The target is a type II toxin-antitoxin system toxin of the RelE/ParE family: MNKRRIVFSPRASERLAQIATFLSEQGLSNAFIINYLQQFERWLNQVLIEFPDSGIPMPEFGAEIRKVCYKKYSFVYRVTASQIEILTVYRENLP

The starting binder is an antibody Fv, with heavy-chain and light-chain variable domains: VH: EVQLVESGGGLVKPGGSLKLSCAVSGFTFSDYWMSWIRQTPENRLEWVASISRDGSEIYYPDSVKGRFTISRDNAKNTLFLQMSSLGSEDTAMYYCARNDNSGVFLILLSPFDYWGPGTSVTVSS VL: DVQMTQSTSSLSASLGDRVTISCRASQDVVFFLNWYQQKPGGTVKLLIYYADFLQSGVPSRFSGRGSGTDFSLTITNLEREDIATYFCQQSKRFPYTFGGGTKLEIK

Computed backbone of the complex, before any changes:
């Protein structure tokens, strides 16, 4: 099996739960929030599985760490032989 | 359709070891996180272990960490729980459970959408 | 760790009644709260996930609500098959934790 899998680290999952908290506080429905977060996973698969090196290098965080952006969120990730590990997620409106 | 069948339970002396198995069918096993959950004689449900699809991520509560090992064989559609240093607090019905992987559950912690009937473990002197 | 509390351990109701079962989390779990039904004989089934989503195949007389720390499960038009123990469980973070259960009996 040569295809990598996208894996969300515990830190990235906690960040997504925090994003869910923020959206819930804005009055958005659970259904909307769940669908919104699902779009991140679908988009990351569409882009990073085929093009793992397409992200911007992030040398200040370490070798082989890259960033992609979607819907004003940045996804920091690392590519290994078997995985694309999403290390964290943060809001792009504040660099 | 979805079936989870636990086995390997029984009576064991304090300090002993036991290995539980869960045979699965009716779904693509390698697409799902799997978990073990136990129910004490007081009817409390306690999460015991979870394992990722390819086995690369494994989580335990502090109460079993270092004593229990979850593992899986995706080729044989089997989940395992190796238990050691067993004490009376480990007496319980042990359930195999599947973590839902639909949609958002690939990126967030998911509920346990299917449970087996359980296998009984009794630690008694 | 997030502690889950179901303050009512046992509840009796009549057929056709509307019953509400409560669950409280010691910390904010947002909507990451699930409900399970354990029937006599030990069979466990998922009823509600993420506070208010009905699992496929579960009758619509079951519903959930809540956010943050206070949650409830409501059963309308109570039927004999609803005799069971009901557990809440948070899935925001490890370790996963369960409430102590609420046993529902029909008068």
């Amino acid at each position: 099996m040569n295809k990598r899998r996208i894996v969300f680290s515990p830190r990235a999952s906690e960040r997504l739960a925090q994003i869910a908290t923020f959206l819930s506080e804005q009055g958005l429905s659970n259904a909307f929030i769940i669908n919104y977060l699902q779009q991140f996973e679908r988009w990351l698969n569409q882009v990073l599985i085929e093009f793992p090196d397409s992200g911007i290098p992030m040398p200040e965080f370490g070798a082989e760490i890259r960033k992609v952006c979607y819907k004003k969120y940045s996804f920091v990730y690392r590519v290994t032989a078997s995985q694309i590990e999403i290390l964290t997620v943060y809001r792009e409106n504040l660099p | 359709e979805v079936q989870l069948v636990e086995s390997g339970g029984g009576l064991v002396k304090p300090g002993g070891s036991l290995k539980l198995s869960c045979a699965v069918s009716g779904f693509t096993f390698s697409d799902y996180w799997m978990s073990w959950i136990r129910q004490t004689p007081e009817n409390r449900l306690e999460w015991v272990a979870s394992i990722s699809r390819d086995g690369s991520e494994i989580y335990y509560p502090d109460s079993v960490k270092g004593r229990f090992t979850i593992s899986r064989d995706n080729a044989k559609n089997t989940l395992f729980l190796q238990m050691s240093s067993l004490g009376s607090e480990d007496t319980a019905m042990y359930y195999c459970a599947r973590n839902d992987n639909s949609g958002v559950f690939l990126i967030l912690l998911s509920p346990f959408d299917y449970w087996g009937p359980g296998t009984s473990v009794t630690v008694s002197s | 760790d997030v502690q889950m509390t179901q303050s009512t351990s046992s509840l009796s109701a009549s057929l056709g009644d509307r019953v509400t079962i409560s669950c409280r989390a010691s910390q904010d779990v947002v909507f990451f709260l699930n409900w399970y039904q354990q029937k006599p004989g030990g069979t466990v089934k998922l009823l509600i996930y993420y506070a208010d989503f009905l699992q496929s195949g579960v009758p619509s007389r079951f519903s959930g609500r809540g956010s943050g720390t206070d949650f409830s499960l409501t059963i309308t038009n109570l039927e004999r098959e609803d005799i069971a123990t009901y557990f809440c469980q948070q899935s925001k973070r490890f370790p996963y934790t369960f409430g102590g259960g609420t046993k529902l009996e029909i008068k």

The site on the toxin is mostly helical. It spans P10 to E25 and N30 to E41, bordered by strand residues such as R5, V7 and F8. Numbering is sequential along each chain. In the starting design, light-chain V30, F31, F32, Y50 and F53 cover the surface around target A17, A20 and I34. Heavy-chain L106 and I107, in CDR-H3, meet the region of target F8, L37 and E41, while heavy-chain Y59 rests on target P10.

All structures and binding outcomes here are computed predictions, not measurements.

The first trial, light-chain D52Y in CDR-L2, leaves predicted binding about where it was. The aspartate only grazes target N30, whereas the tyrosine lies against target I34, as heavy-chain F105 now does too. Several light-chain rings already cover I34, so more coverage may add little. The starting design remains the parent sequence, meaning the best so far and the basis for the next trial.

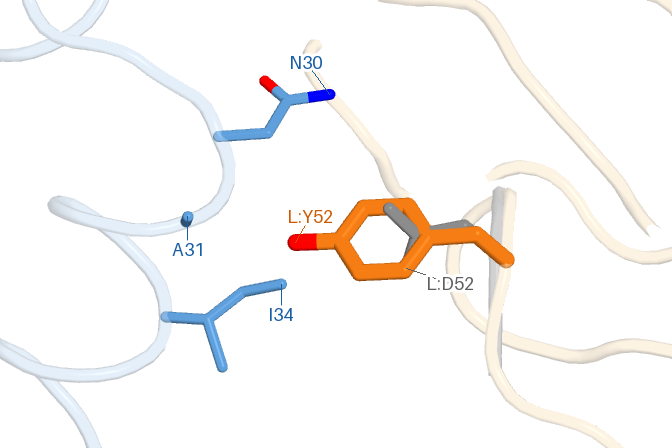
Light-chain D52Y beside target N30, A31 and I34, with the old binder laid onto the new pose, the old side chain gray, the new one orange and target residues blue. In every panel, a dashed line is a polar contact in that particular model; the text counts only contacts that most of the models share.

Heavy-chain S30G/D54G/L108V, which alters each heavy-chain CDR, gives a comparable predicted binder. The glycines give up marginal contacts with target R5 and Q83. The valine settles on target P10 and S13, where the leucine only skimmed S13, L16 and L37, and heavy-chain F105 picks up target L37. Small gains and losses may cancel, and none of the substitutions is kept.

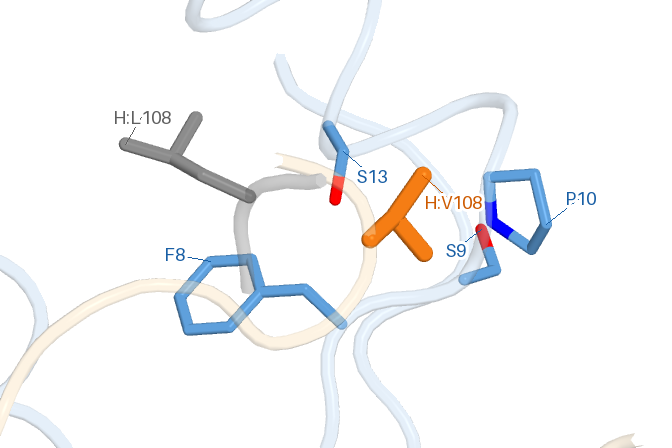
Heavy-chain L108V with target F8, S9, P10 and S13, the old binder superimposed on the new pose.

With light-chain F31I in CDR-L1, the design is expected to bind about as well as before. The phenylalanine spans target A20, N30, I33 and I34, while the isoleucine reaches only N30 and I34. A smaller hydrophobic side chain seems sufficient but offers no advantage, so the parent sequence stands.

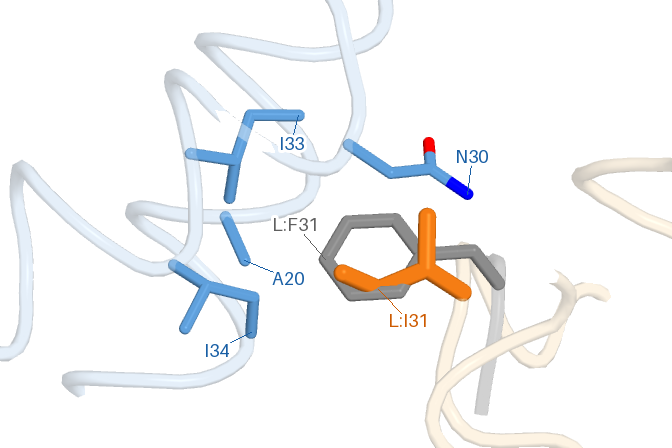
Light-chain F31I among target A20, N30, I33 and I34.

Combining heavy-chain V104M/I107L with light-chain Y50M also makes little difference to predicted binding. In CDR-H3, M104 reaches target Q38, where the valine had no steady partner. Heavy-chain L107, however, loses the isoleucine's contacts with target F8, L37 and E41 and its backbone hydrogen bond to S13. In CDR-L2, M50 keeps the tyrosine's contact with target I34. The contacts do not explain why the losses cost so little, and the set is left behind.

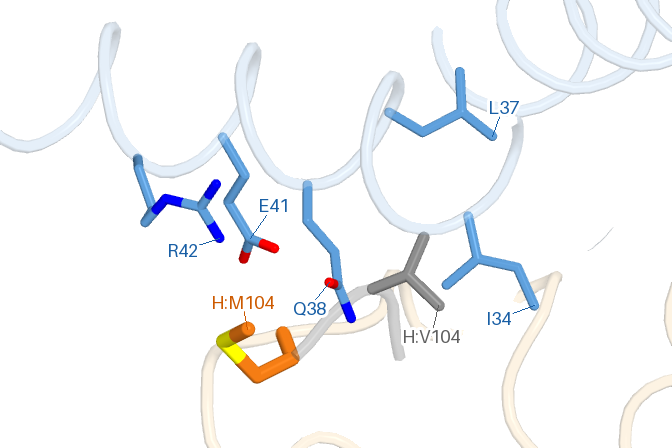
Heavy-chain V104M near target I34, L37, Q38, E41 and R42.

Light-chain Y50E is a poorer predicted binder and is dropped. The tyrosine lies on target I34, but with glutamate the complex can no longer be placed reliably. Since methionine is tolerated in the previous combination, the likely problem is charge: burying a carboxylate against a hydrophobic side chain strips away its water without supplying a polar partner.

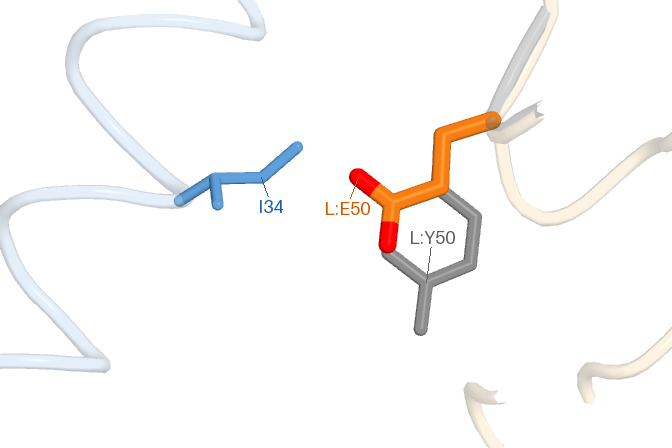
Light-chain Y50E beside target I34, the variant laid onto the earlier design's pose.

Light-chain F32R, in CDR-L1, comes out about level with the parent sequence in predicted binding and is not adopted. The phenylalanine covers target A17 and A20. The variant's pose is too uncertain to assign contacts to the arginine, so the tie is weak evidence that a charge suits this spot.

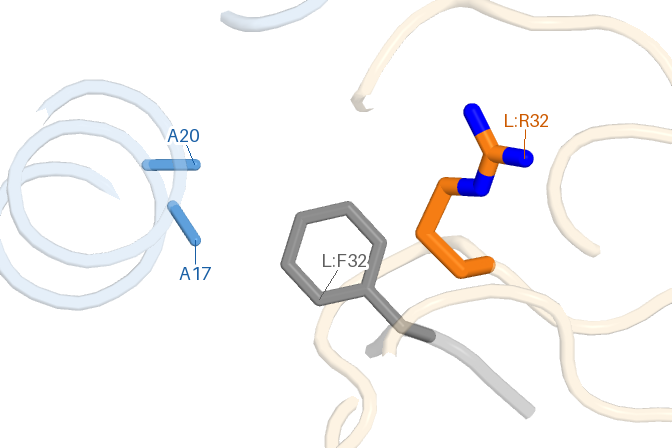
Light-chain F32R with target A17 and A20.

Heavy-chain E57Y, in CDR-H2, is a far better predicted binder. The glutamate has no consistent contact, whereas the tyrosine lies across target V7, S9, P10 and E85 and forms a hydrogen bond to E85. Tyrosine plausibly suits this mixed surface because it offers a ring to the valine and proline and a hydroxyl to the acid. Removing a negative charge near E85 may also help. This variant becomes the parent sequence.

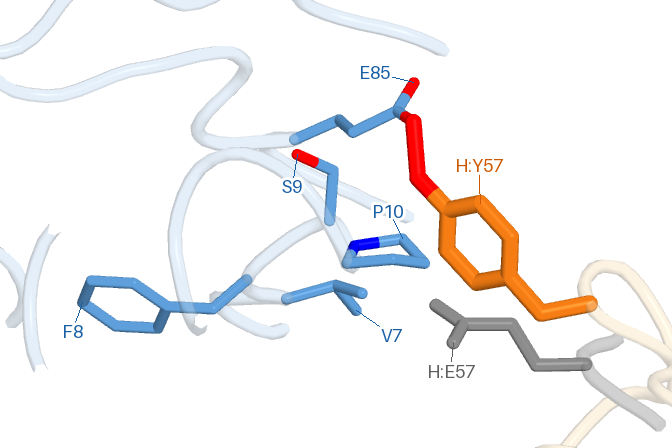
Heavy-chain E57Y alongside target V7, F8, S9, P10 and E85.

In the same loop, heavy-chain R53Y is expected to be neither a stronger nor a weaker binder. The arginine sits near the like charge of target R5, and the tyrosine replaces that pairing with packing against R5 and V7. The exchange looks favorable, so the contacts leave the tie unexplained. The arginine stays.

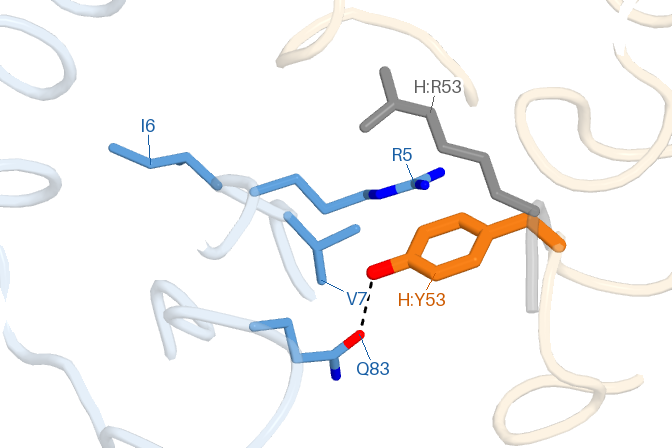
Heavy-chain R53Y near target R5, I6, V7 and Q83.

Heavy-chain F105L together with light-chain V30L/F32Y gives a much poorer predicted binder. In the parent sequence, F105 of CDR-H3 has no stable contact, light-chain V30 touches target T21, and light-chain F32 covers target A17 and A20. The variant has no dependable pose. A hydroxyl at light-chain position 32 might fit badly against the alanines, but any of the substitutions could be responsible, and all are discarded.

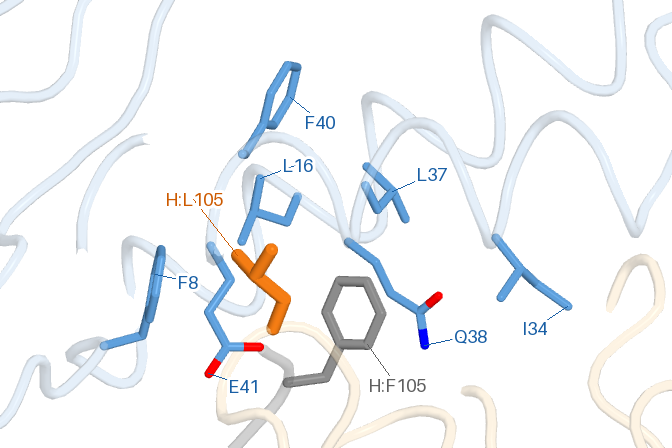
Heavy-chain F105L amid target F8, L16, I34, L37, Q38, F40 and E41.

With heavy-chain L109H in CDR-H3, the design is expected to be a stronger binder. The leucine only brushes target S13 and A17, while the histidine rests on A17 and hydrogen bonds to E14. Its compact, polar ring may suit this border between nonpolar and acidic surface. Other contacts shift too: heavy-chain F105 gains target F8 and Q38, and heavy-chain L106 gains A17, while heavy-chain Y57, Y59 and V104 lose target S9, P10 and Q38, respectively. The benefit may partly reflect that rearrangement. L109H joins E57Y in the parent sequence.

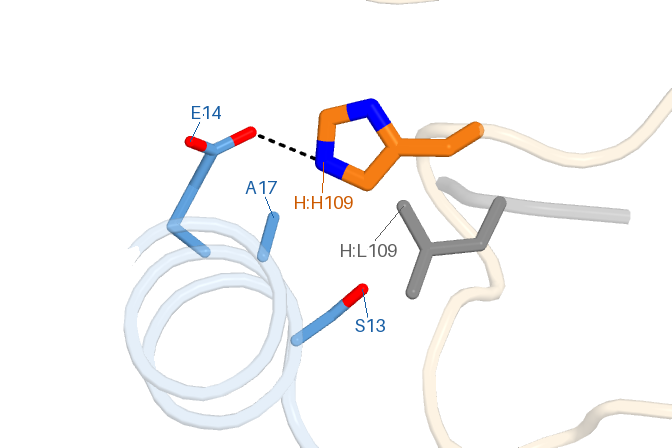
Heavy-chain L109H beside target S13, E14 and A17.

Light-chain F32T is expected to be a much weaker binder. The phenylalanine sits on target A17, and the threonine makes no lasting contact. Heavy-chain W33 also loses target P10, and heavy-chain L108 loses target E14. Alanine projects very little from a helix, so the binder probably needs a large side chain to reach it. The phenylalanine is retained.

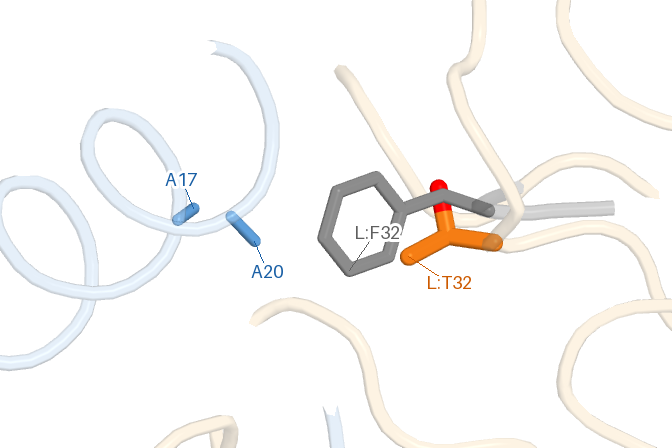
Light-chain F32T with target A17 and A20.

Heavy-chain G103Y plus light-chain V30T/K92R yields a far better predicted binder. In CDR-H3, Y103 reaches target I34, where the glycine made no steady contact. In CDR-L1, T30 keeps the valine's packing on target T21 and adds a hydrogen bond to it, as its similar shape and added hydroxyl allow. In CDR-L3, R92 forms a salt bridge with target E14, whereas the lysine only grazed T21. Heavy-chain Y59 and L106 also gain target P10 and L37, respectively, and heavy-chain L108 loses E14. Each substitution makes chemical sense, but none is tested alone, so the credit belongs to the set. All three enter the parent sequence.

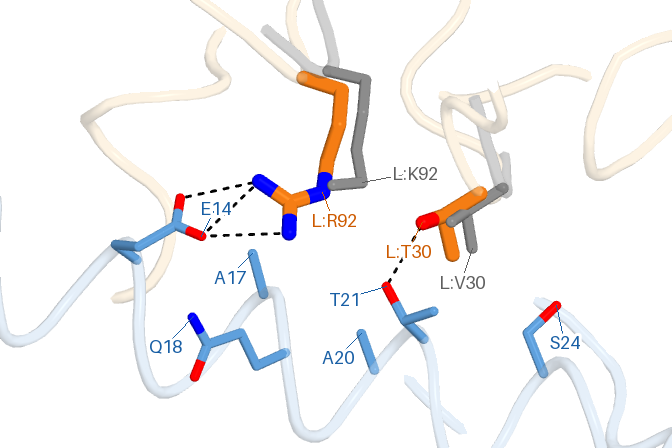
Light-chain V30T/K92R along target E14, A17, Q18, A20, T21 and S24.

Heavy-chain Y57R is a poorer predicted binder. The arginine still touches target P10, turns the tyrosine's hydrogen bond with E85 into a salt bridge, and bonds to the backbone of target F8. Heavy-chain L108 gains packing on target S13, but heavy-chain W33 and Y59 come off P10, and heavy-chain L106 leaves target L16. The aromatic cluster around the proline seems to be worth more than the new polar contacts. Tyrosine stays, having outranked both an acidic and a basic residue here.

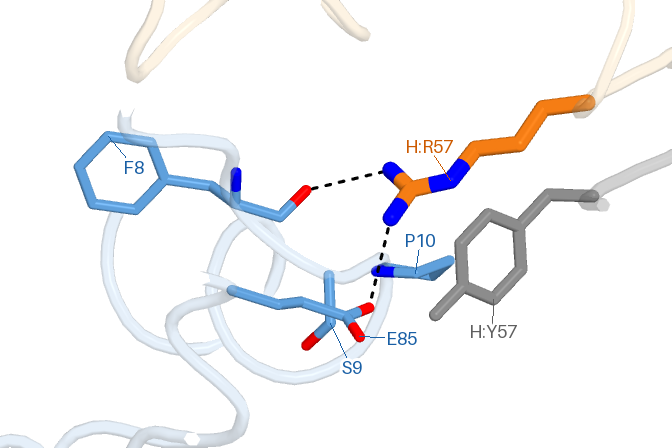
Heavy-chain Y57R near target F8, S9, P10 and E85.

The variant carrying heavy-chain W33I/H109F and light-chain F31S is expected to be a weaker binder. In CDR-H1, the isoleucine loses the tryptophan's contact with target P10. The serine hydrogen bonds to target N30 but gives up the ring's packing on A20, N30, I33 and I34. Heavy-chain F109 keeps target A17 and adds L16, yet heavy-chain L106 loses A17, and heavy-chain I107 and L108 lose their backbone hydrogen bonds to target S13. New contacts from heavy-chain S30, R53 and Y57 to target R5, I6 and V7 apparently do not compensate. No single substitution can be blamed, and none is carried forward.

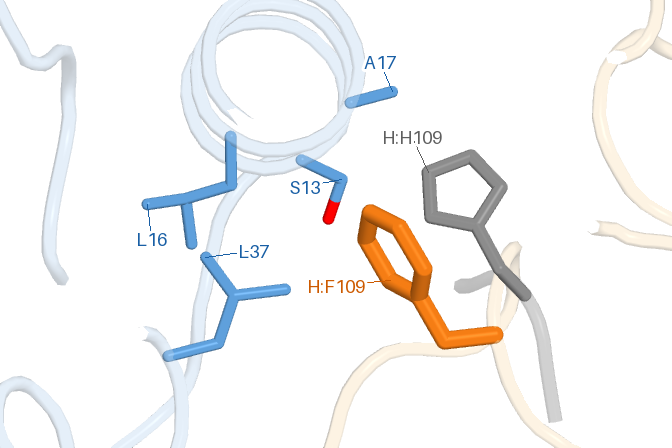
Heavy-chain H109F with target S13, L16, A17 and L37, the old binder overlaid on the new pose.

Light-chain F31L is a similar predicted binder to the parent sequence, which is kept. The leucine holds target N30, I33 and I34, and light-chain T30 takes over the contact with A20. Light-chain G66 gains a backbone hydrogen bond to target N30, while light-chain Y50 and S67 lose their bonds to target N30 and S24. Together with the isoleucine result, this suggests that the position does not require an aromatic ring.

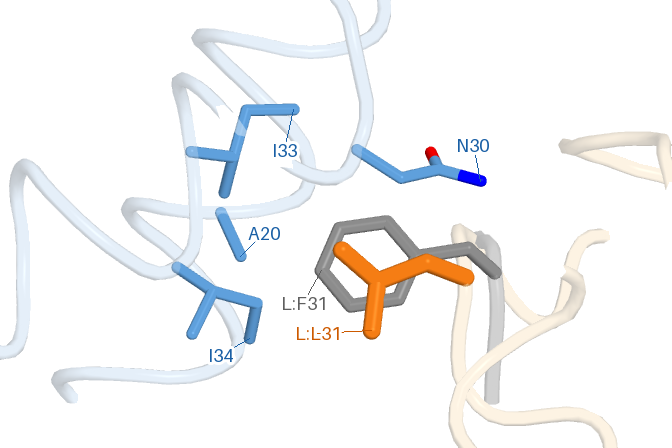
Light-chain F31L among target A20, N30, I33 and I34.

Tried again on the current parent sequence, light-chain F32R is a poorer predicted binder and is rejected. The arginine reaches target A17, as the phenylalanine does, but heavy-chain contacts change. Heavy-chain V104 and F105 gain backbone hydrogen bonds to target E41, F105 replaces L106 against target L16, and heavy-chain W33 and Y59 lose target P10. Reaching the alanine is apparently not enough, and the ring may help seat the whole Fv. A substitution that ties in one background can carry a cost in another.

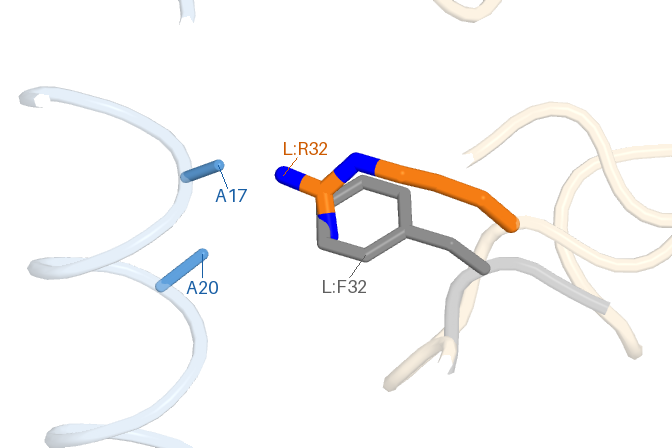
Light-chain F32R beside target A17 and A20.

Light-chain D28L, in CDR-L1, leaves expected binding essentially unchanged. The aspartate lies near target E25, another acid, and the leucine removes that pairing while only skimming T21 and E25. Water may already screen the repulsion at the edge of the site. The substitution is not kept.

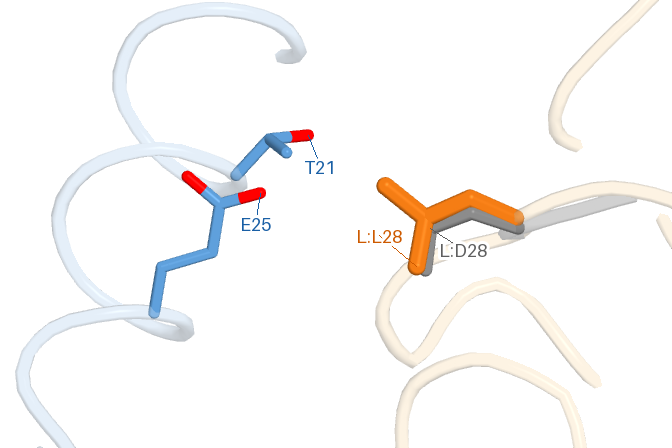
Light-chain D28L near target T21 and E25.

Light-chain Y50F is predicted to bind about as well as the parent sequence. Both residues rest on target I34 and make a backbone hydrogen bond to N30, so the hydroxyl appears dispensable. This fits the tolerance of methionine and the cost of glutamate, and the tyrosine remains.

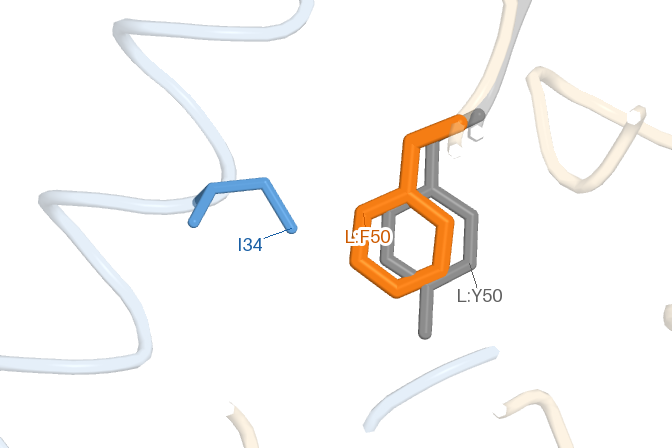
Light-chain Y50F beside target I34.

The best design overall carries heavy-chain E57Y/G103Y/L109H and light-chain V30T/K92R, and is a far better predicted binder than the start, with a confidently modelled interface: VH: EVQLVESGGGLVKPGGSLKLSCAVSGFTFSDYWMSWIRQTPENRLEWVASISRDGSYIYYPDSVKGRFTISRDNAKNTLFLQMSSLGSEDTAMYYCARNDNSYVFLILHSPFDYWGPGTSVTVSS VL: DVQMTQSTSSLSASLGDRVTISCRASQDVTFFLNWYQQKPGGTVKLLIYYADFLQSGVPSRFSGRGSGTDFSLTITNLEREDIATYFCQQSRRFPYTFGGGTKLEIK

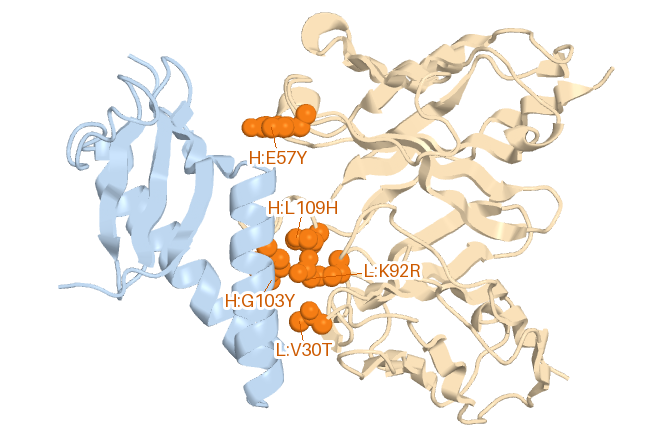
The whole final complex, with the target pale blue, the binder pale orange and the side chains that differ from the start as orange spheres.

Against this toxin, the predictions favor broad hydrophobic coverage with well-placed polar partners. Around target P10, they favor aromatic residues at heavy-chain positions 33, 57 and 59, most clearly the tyrosine at 57 that also bonds to target E85. In the best design, heavy-chain residues 103 to 106 cover target F8, L16, I34 and L37, and the backbone of heavy-chain 107 and 108 bonds to target S13. Histidine is preferred to leucine at heavy-chain 109, beside target A17. Light-chain T30 and R92 supply partners for target T21 and E14, though they are supported only as a group with heavy-chain Y103.

On the light chain, the predictions also favor phenylalanine at position 32 over target A17, a sizeable hydrophobic side chain at 31, and an uncharged, largely nonpolar one at 50 against target I34. They disfavor threonine or arginine at light-chain 32, an acid at light-chain 50, and a charged residue in place of heavy-chain Y57. Relieving the like charges near target R5 or E25 brings no predicted gain, and a new salt bridge is not favored when it comes at the expense of the aromatic packing around target P10.